# Fitting a nanobody to a CENP-V/GFA domain-containing protein

How does a binder grip a surface that is partly oily and partly polar? This site on a CENP-V/GFA domain-containing protein from Pseudomonadota sets hydrophobic strand residues beside charged side chains and polar loops. Covering the oily part is generally favorable, but each polar group buried along the way needs a partner to replace the water it loses.

Target sequence: MSDIYQGSCLCTAVRYELQTAPKAVSHCHCSQCRKGHGALFATYGSVPRGALRILEGADYLTEYPSSESVLRAFCARCGSSLFWSRSQGEFADWISVALATLDTPFTPQKHKHIHLDSAVHGYPHT

Starting nanobody sequence: QVQLVESGGGLVQAGGSLRLSCAASGSISSIARMGWYRQAPGKQRELVAAINSFEGATYADSVKGRFTLSRDNAKNTVYLQMNSLKPEDTAVYYCNVLDGREYWGQGTQVTVSS

A model of the two together, with the target as the first chain:
């Protein structure tokens, strides 16, 4: 069995498990990520869809169609943003997880900032 | 535009079973939720069951344990398995799909005789 990563929303009604380590870790500064999280950027890592299991609270997950073929999932009880996915195209077999919601420690070996042209100015980032 | 095709309704005796299906077609973007509402004569339309893309389902209290909702994302189709049917389940059942906005089917009659 590969490494198992567990995560949850703020109110813990939604609990999930990743059967593999997240990949393609990025810090996204696009306006949708900033507004969706109320943050300067959002950090995501991706796993194959079959590697994500919802352990509890699947019925609390609400999905917002933020653009064509894109769904953003959050907890209806507490508002925590958890997942990002596409229903079509190249990445349809993957799902991105908001890494700040992991409860299991995870340190990516590689990560990068994306969409810096949309970043909030005047805040340092490395 | 999204178009919904419902099937599976009909007449059944109390205690029996029916399976409803609803297939979404047309200009589909990202279906966040699919489900069923029902309306009996003289009553308001009420939620029966809805399911999200994580297979998280919500059921009306009156149907819990008797009805099961499932979703086939590849076919954009939702199924409602209705067991242990009662005369009070008699209604027109409407498919409901959220894909950016709400879409409604034309309705299919379910009649449960005593």
């Amino acid at each position: 069995m590969s490494d198992i990563y567990q995560g949850s929303c703020l109110c813990t009604a939604v609990r999930y498990e990743l059967q593999t380590a997240p990949k393609a870790v990025s810090h996204c500064h696009c306006s949708q990520c900033r507004k969706g999280h109320g943050a300067l950027f959002a950090t995501y890592g991706s796993v194959p869809r079959g590697a994500l299991r919802i352990l509890e609270g699947a019925d609390y997950l609400t999905e917002y169609p933020s653009s064509e073929s894109v769904l953003r999932a959050f907890c209806a009880r507490c508002g925590s943003s958890l997942f990002w996915s596409r229903s079509q195209g190249e990445f349809a077999d993957w799902i991105s997880v908001a890494l700040a919601t992991l409860d299991t420690p995870f340190t990516p070996q590689k990560h990068k900032h994306i969409h810096l042209d949309s970043a909030v100015h005047g805040y340092p980032h490395t | 535009q999204v178009q919904l095709v419902e099937s599976g309704g009909g007449l059944v005796q109390a205690g029996g079973s029916l399976r409803l299906s609803c297939a979404a077609s047309g200009s589909i973007s990202s279906i966040a939720r699919m489900g069923w509402y029902r309306q009996a004569p003289g009553k308001q339309r009420e939620l029966v069951a809805a399911i999200n893309s994580f297979e998280g389902a919500t059921y009306a209290d009156s149907v819990k344990g008797r009805f099961t909702l499932s979703r086939d994302n590849a076919k954009n189709t939702v199924y409602l398995q209705m067991n242990s049917l009662k005369p009070e389940d008699t209604a027109v059942y409407y498919c409901n799909v959220l894909d950016g906005r709400e879409y409604w089917g034309q309705g299919t009659q379910v009649t449960v005789s005593s």

Every complex here is a computed model, so the binding outcomes are predictions, not measurements. Residues are numbered sequentially along each chain, not by an antibody scheme.

Of the nanobody's binding loops, CDR1 to CDR3, CDR2 forms the starting interface. Its N52 hydrogen-bonds to the backbone of target A58 and L61, and its S53 bonds to target E63 through both backbone and side chain. Its F54 nestles among target I54, L61, E63, A73, F83 and I95. All mutations are in the binder, and each mutant is compared with the parent sequence, the best design so far.

## Mutant 1

Q: What happens when S30A in CDR1 joins S53T and F54R in CDR2?

A: Predicted affinity decreases sharply, and no reliable binding pose emerges. Binder S30 has no steady contact to lose. Placing charged arginine in the largely hydrophobic patch is a plausible cause, although the three mutations cannot be separated.

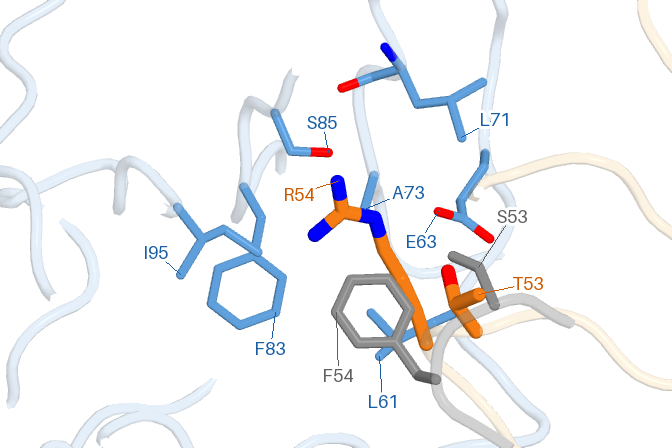
F54R and S53T overlaid on the parent pose, with old side chains gray, new ones orange, and target residues, including L61, E63 and F83, blue. Dashes in these pictures mark polar contacts in a single prediction; the text counts only contacts that most of the models share.

## Mutant 2

Q: What does S53R do on its own?

A: The predicted effect is negative. Arginine might seem a natural partner for target E63, but the serine's hydrogen bonds give way to an uncertain pose. The position may need a small hydrogen-bond donor more than an opposite charge.

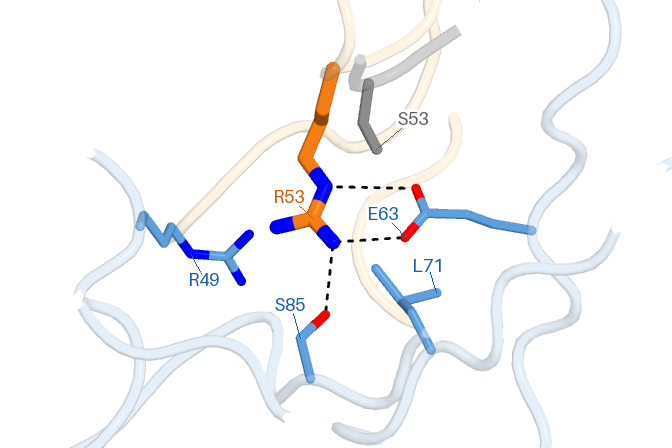
S53R beside target R49, E63, L71 and S85.

## Mutant 3

Q: How does CDR2 respond to S53K with F54N?

A: Predicted affinity falls steeply, and the binder cannot be placed with confidence. Lysine removes the hydroxyl that bonds to target E63, while asparagine offers a small polar amide where an aromatic ring meets oily side chains. Either could contribute.

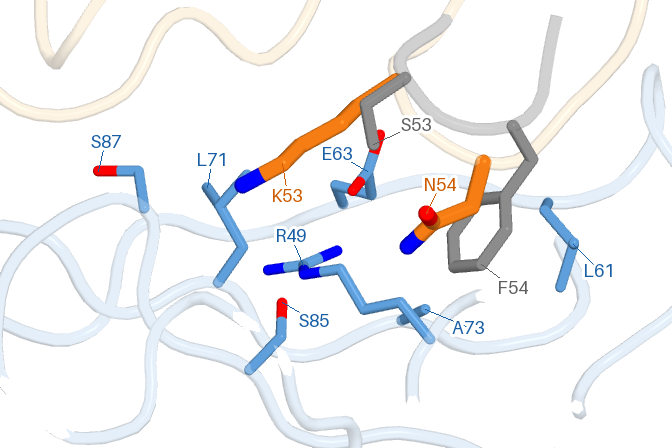
F54N and S53K overlaid on the parent pose near target L61, E63 and A73.

## Mutant 4

Q: What about a nonpolar pair, S53A and F54L?

A: The predicted effect is strongly negative, with no dependable pose. Alanine has no side-chain donor for target E63, and leucine lacks phenylalanine's broad, flat face. Hydrophobicity alone seems insufficient for this pair of positions.

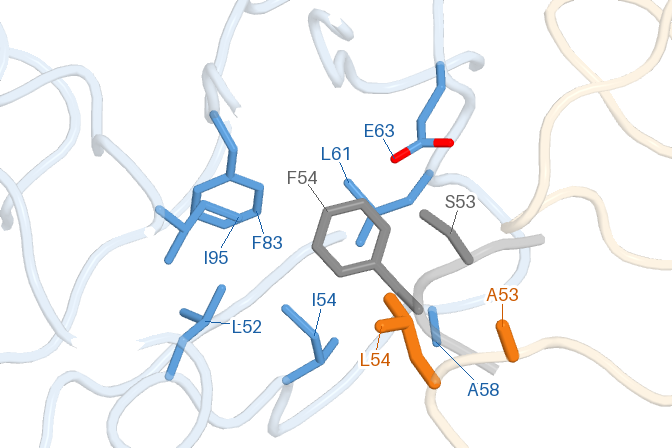
F54L and S53A among target I54, L61, E63, F83 and I95.

## Mutant 5

Q: What follows from S30N in CDR1 and G56A in CDR2?

A: Predicted affinity decreases. In the parent sequence, S30 has no steady partner and G56 just brushes target A58 and D59. An added methyl might crowd that spot or strain the loop, but the mutant's pose is too uncertain to tell.

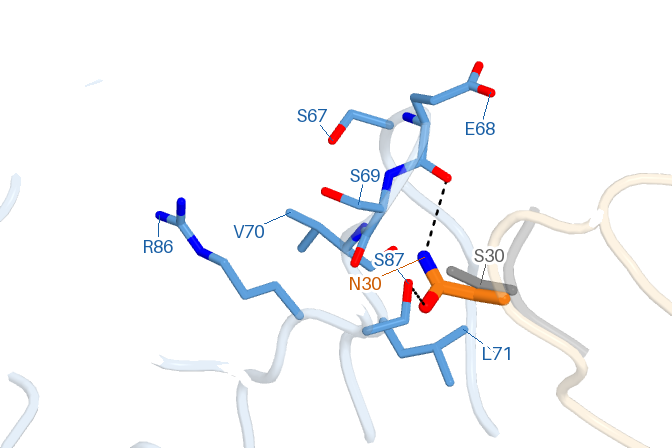
S30N near target S67, E68, L71, R86 and S87.

## Mutant 6

Q: How do N52W and F54I fare together in CDR2?

A: They bring a large decrease in predicted affinity and leave the pose unresolved. Bulky tryptophan replaces the compact amide that bonds to the target backbone at A58 and L61, while branched isoleucine replaces the ring. Both may spoil the fit.

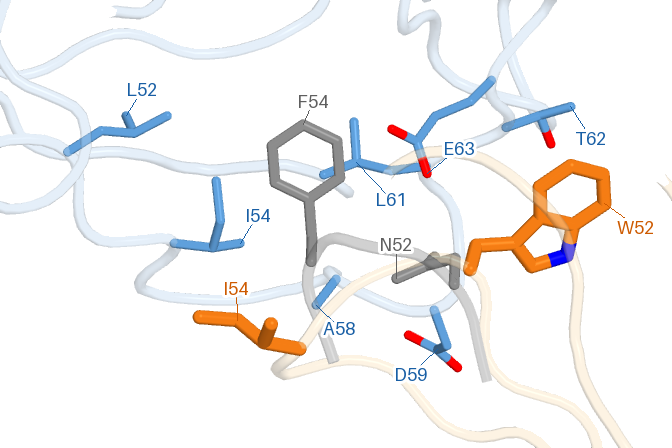
F54I and N52W overlaid on the parent pose near target I54, A58, L61 and E63.

## Mutant 7

Q: And if the same positions receive N52V and F54L?

A: Again the predicted effect is strongly negative, without a trustworthy pose. Valine is compact, but its side chain cannot hydrogen-bond to the target backbone. Because binder F54 changes too, the cost of losing those bonds remains unknown.

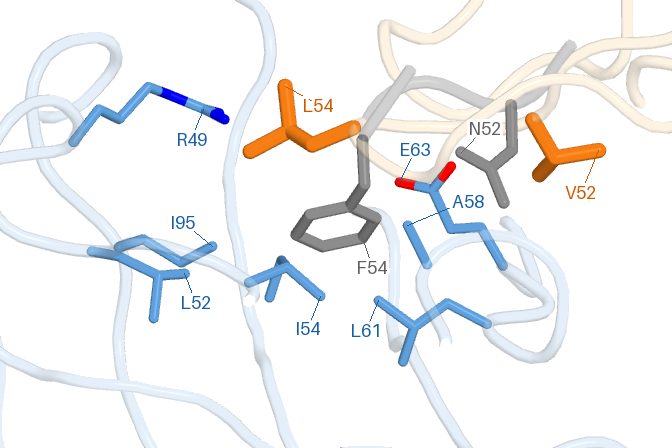
F54L and N52V overlaid on the parent pose near target I54, A58, L61 and I95.

## Mutant 8

Q: What does D99Y do in CDR3?

A: Predicted affinity increases, and D99Y enters the parent sequence. The aspartate has no steady partner, whereas tyrosine lies against target S87 and Q88 and hydrogen-bonds to Q88. Its ring and hydroxyl appear well suited to this polar loop.

Elsewhere, binder S30 now rests against target S87 with a bond between their backbones, and the backbone of binder R33 bonds to target E63.

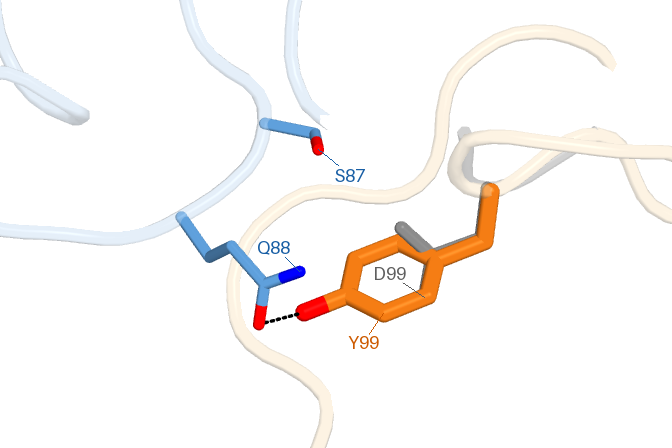
D99Y beside target S87 and Q88, with the earlier binder overlaid on the new pose.

## Mutant 9

Q: What comes of enlarging two CDR1 serines with S29Y and S30N?

A: The predicted effect is strongly positive, and both mutations are carried forward. Binder position 29 trades a bond to the backbone of target S87 for packing against Q88, A92 and D93 and a hydrogen bond to D93.

Binder N30 keeps the backbone bond and packing with target S87, adds contact with R49, and bonds to the backbone of R86 and A92. Its amide probably reaches groups that serine cannot. Binder N52 also gains contact with target E63. This mutant alone cannot divide the credit.

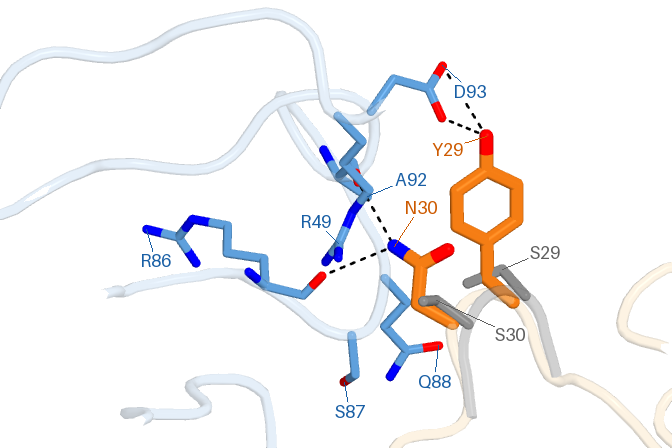
S30N and S29Y with target R49, R86, S87, Q88, A92 and D93.

## Mutant 10

Q: How do S53T and T58H in CDR2 affect the design?

A: Predicted affinity decreases greatly. Binder T53 preserves the bonds to target E63 and adds packing, while H58 loses a faint contact with target D59. Farther away, binder Y29 lets go of target A92 and D93. The binder may shift as a whole, since local contacts hardly explain the loss.

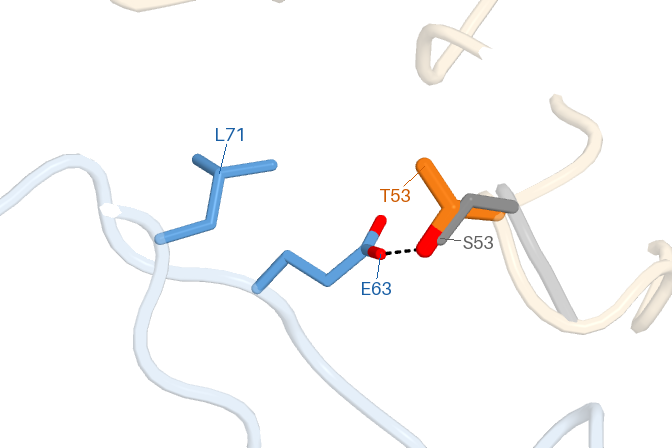
S53T beside target E63 and L71.

## Mutant 11

Q: What if N30S restores the original CDR1 serine?

A: The predicted effect is large and negative. Serine only grazes target R49 and S87, and the bonds to the target backbone disappear. Binder R33 and Y99 also lose their bonds to target E63 and Q88, respectively. This single reversal shows that N30 matters even with Y29 present.

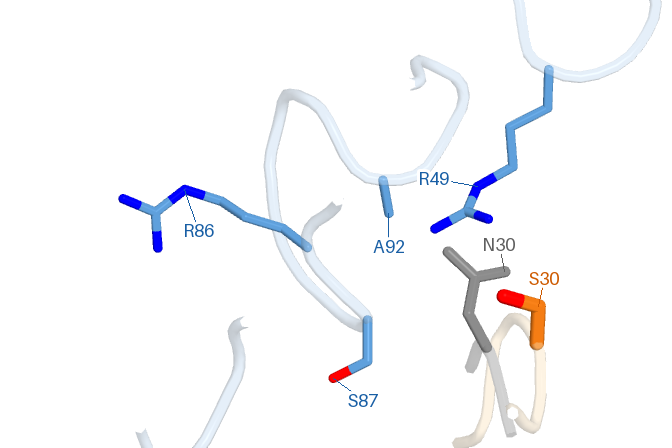
N30S with target R49, R86, S87 and A92.

## Mutant 12

Q: What happens when G100N adds a side chain to CDR3?

A: Predicted affinity is about the same, and the parent sequence stands. Like glycine, the asparagine merely skims target P65, S67 and E68, now with S87 too. Binder A32 gains contact with target E63 as binder N52 loses it.

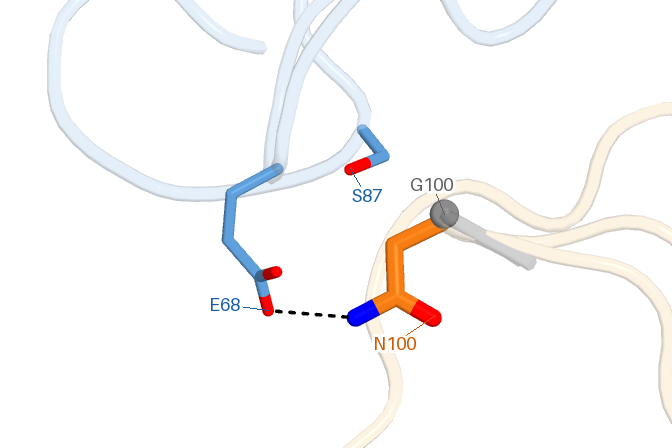
G100N near target E68 and S87.

## Mutant 13

Q: How does G100N behave alongside A32G in CDR1?

A: The predicted effect is roughly neutral, so the pair is not adopted. Binder N100 now lies against target E68 and hydrogen-bonds to it. However, position 32 loosens its contact with target L71, and binder N52 loses contact with target E63. Gains and losses may cancel.

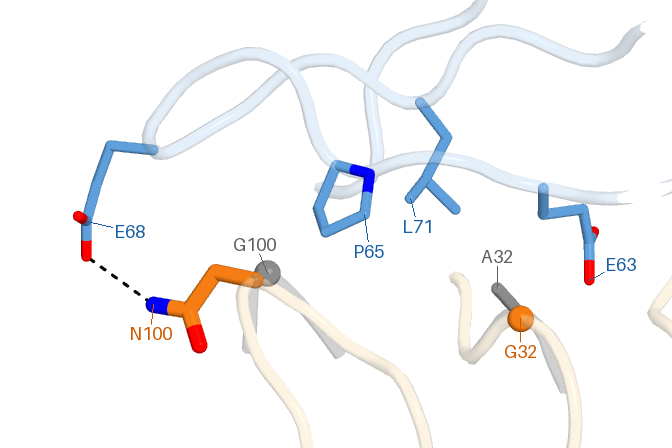
G100N and A32G with target E63, P65, E68 and L71.

## Mutant 14

Q: What is the result of Y99R in CDR3?

A: Predicted affinity drops substantially. Arginine makes only glancing contact with target E68, S87 and Q88, replacing tyrosine's packing and hydrogen bond. Binder N30 and R33 lose backbone bonds to target S87 and E63, respectively, suggesting that the tyrosine also helps seat CDR1.

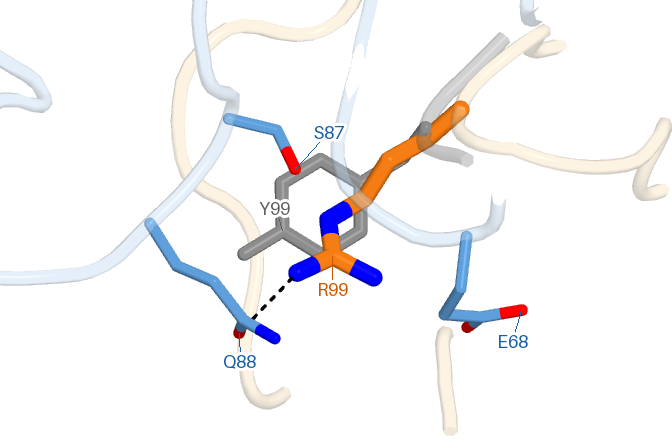
Y99R near target E68, S87 and Q88.

## Mutant 15

Q: What if Y29G in CDR1 is combined with A32G and G100N?

A: The predicted effect is positive, and all three join the parent sequence. Binder G32 and N100 behave as in mutant 13, while G29 gives up tyrosine's packing and its bond to target D93, only brushing S87 and Q88.

Y29G is the sole difference from mutant 13, so it appears helpful in this background. The contacts do not explain why, though glycine might let the loop relax around binder N30.

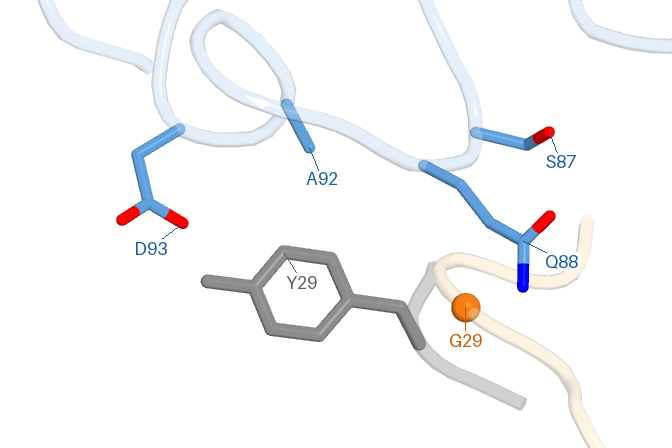
Y29G with target S87, Q88, A92 and D93.

## Mutant 16

Q: How do N30F and G32R in CDR1 fare with S53Y in CDR2?

A: Predicted affinity decreases sharply, and no convincing pose remains. The mutations remove the amide that bonds to the target backbone and the serine that bonds to target E63, and add a long side chain near target L71. Crowding and lost bonds are both plausible causes.

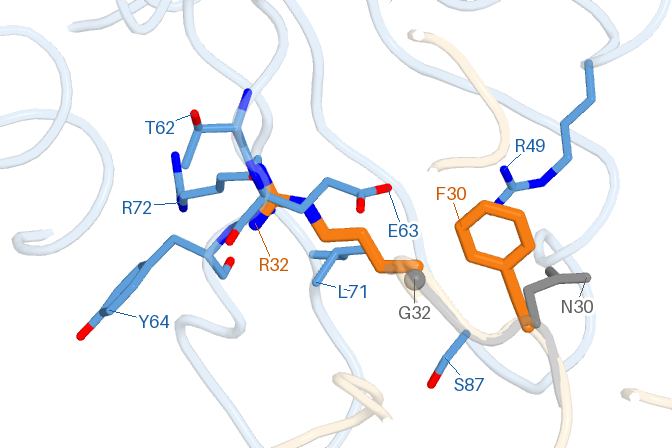
N30F and G32R overlaid on the parent pose near target R49, E63, L71 and S87.

## Mutant 17

Q: What results from I28Y in CDR1 with N52S and F54L in CDR2?

A: A strongly negative effect is predicted, and the binder's placement becomes uncertain. Binder I28 scarcely meets target Q88, so suspicion falls more on CDR2. Serine may not reach the target backbone, and leucine may underfill the hydrophobic patch, where F54 by now also contacts target L52.

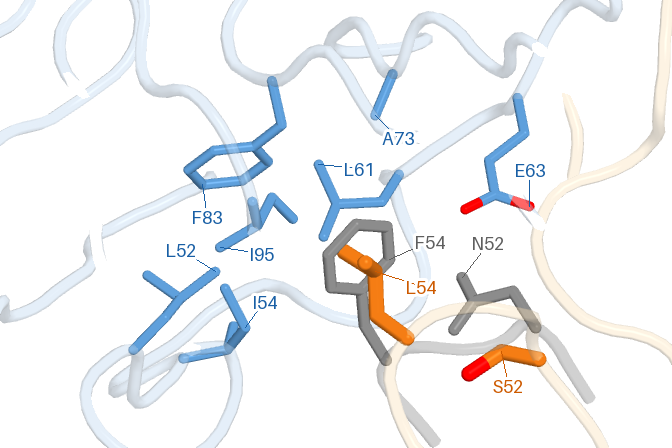
F54L and N52S among target L52, I54, L61, F83 and I95.

## Mutant 18

Q: What do Y99F and N100Q do in CDR3?

A: Predicted affinity decreases. Binder F99 lies against target S87 and Q88 but lacks tyrosine's bond to Q88. Binder Q100 still touches target E68 while switching its hydrogen bond to Q88, and binder L98 gains contact with target L71. These additions apparently do not repay the lost bonds.

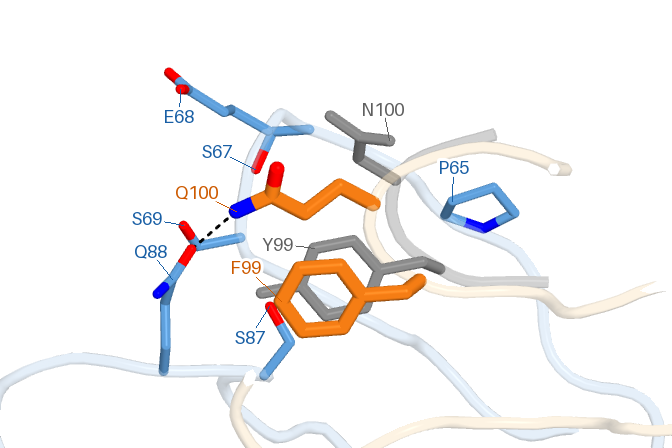
N100Q and Y99F near target P65, E68, S87 and Q88.

## What this target wants from a binder

The best design is mutant 15, with far higher predicted affinity than the start and a confidently modelled interface. Its net mutations are S29G, S30N, A32G, D99Y and G100N.

Final sequence: QVQLVESGGGLVQAGGSLRLSCAASGSIGNIGRMGWYRQAPGKQRELVAAINSFEGATYADSVKGRFTLSRDNAKNTVYLQMNSLKPEDTAVYYCNVLYNREYWGQGTQVTVSS

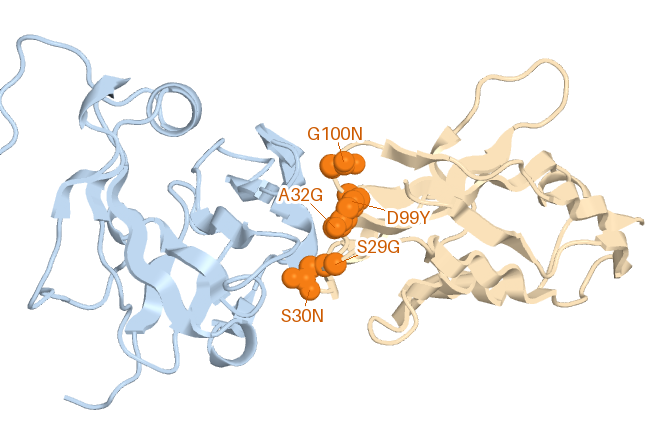
The final complex, with the target pale blue, the binder pale orange and side chains that differ from the start as orange spheres.

In CDR2, the predictions favor aromatic F54 on the target's hydrophobic strands, small S53 bonding to target E63, and the amide of N52 bonding to the target backbone. The evidence for binder N52 and F54 is less direct, since neither changes alone.

At the target's polar loops, they favor binder N30 for its bonds to the backbone of target R86, S87 and A92, and binder Y99 for packing against target S87 and bonding to Q88. Supporting contacts join the binder's R33 backbone to target E63, its L98 to target E63 and P65, and its N100 to target E68. Glycines at binder positions 29 and 32 are favored in combination with N100.

The predictions argue against bulky residues at binder position 53, arginine at 53 or 99 despite nearby target glutamates, shortening N30 to serine, and combinations that remove the F54 ring. Shape and well-placed hydrogen bonds appear to matter more here than added charge.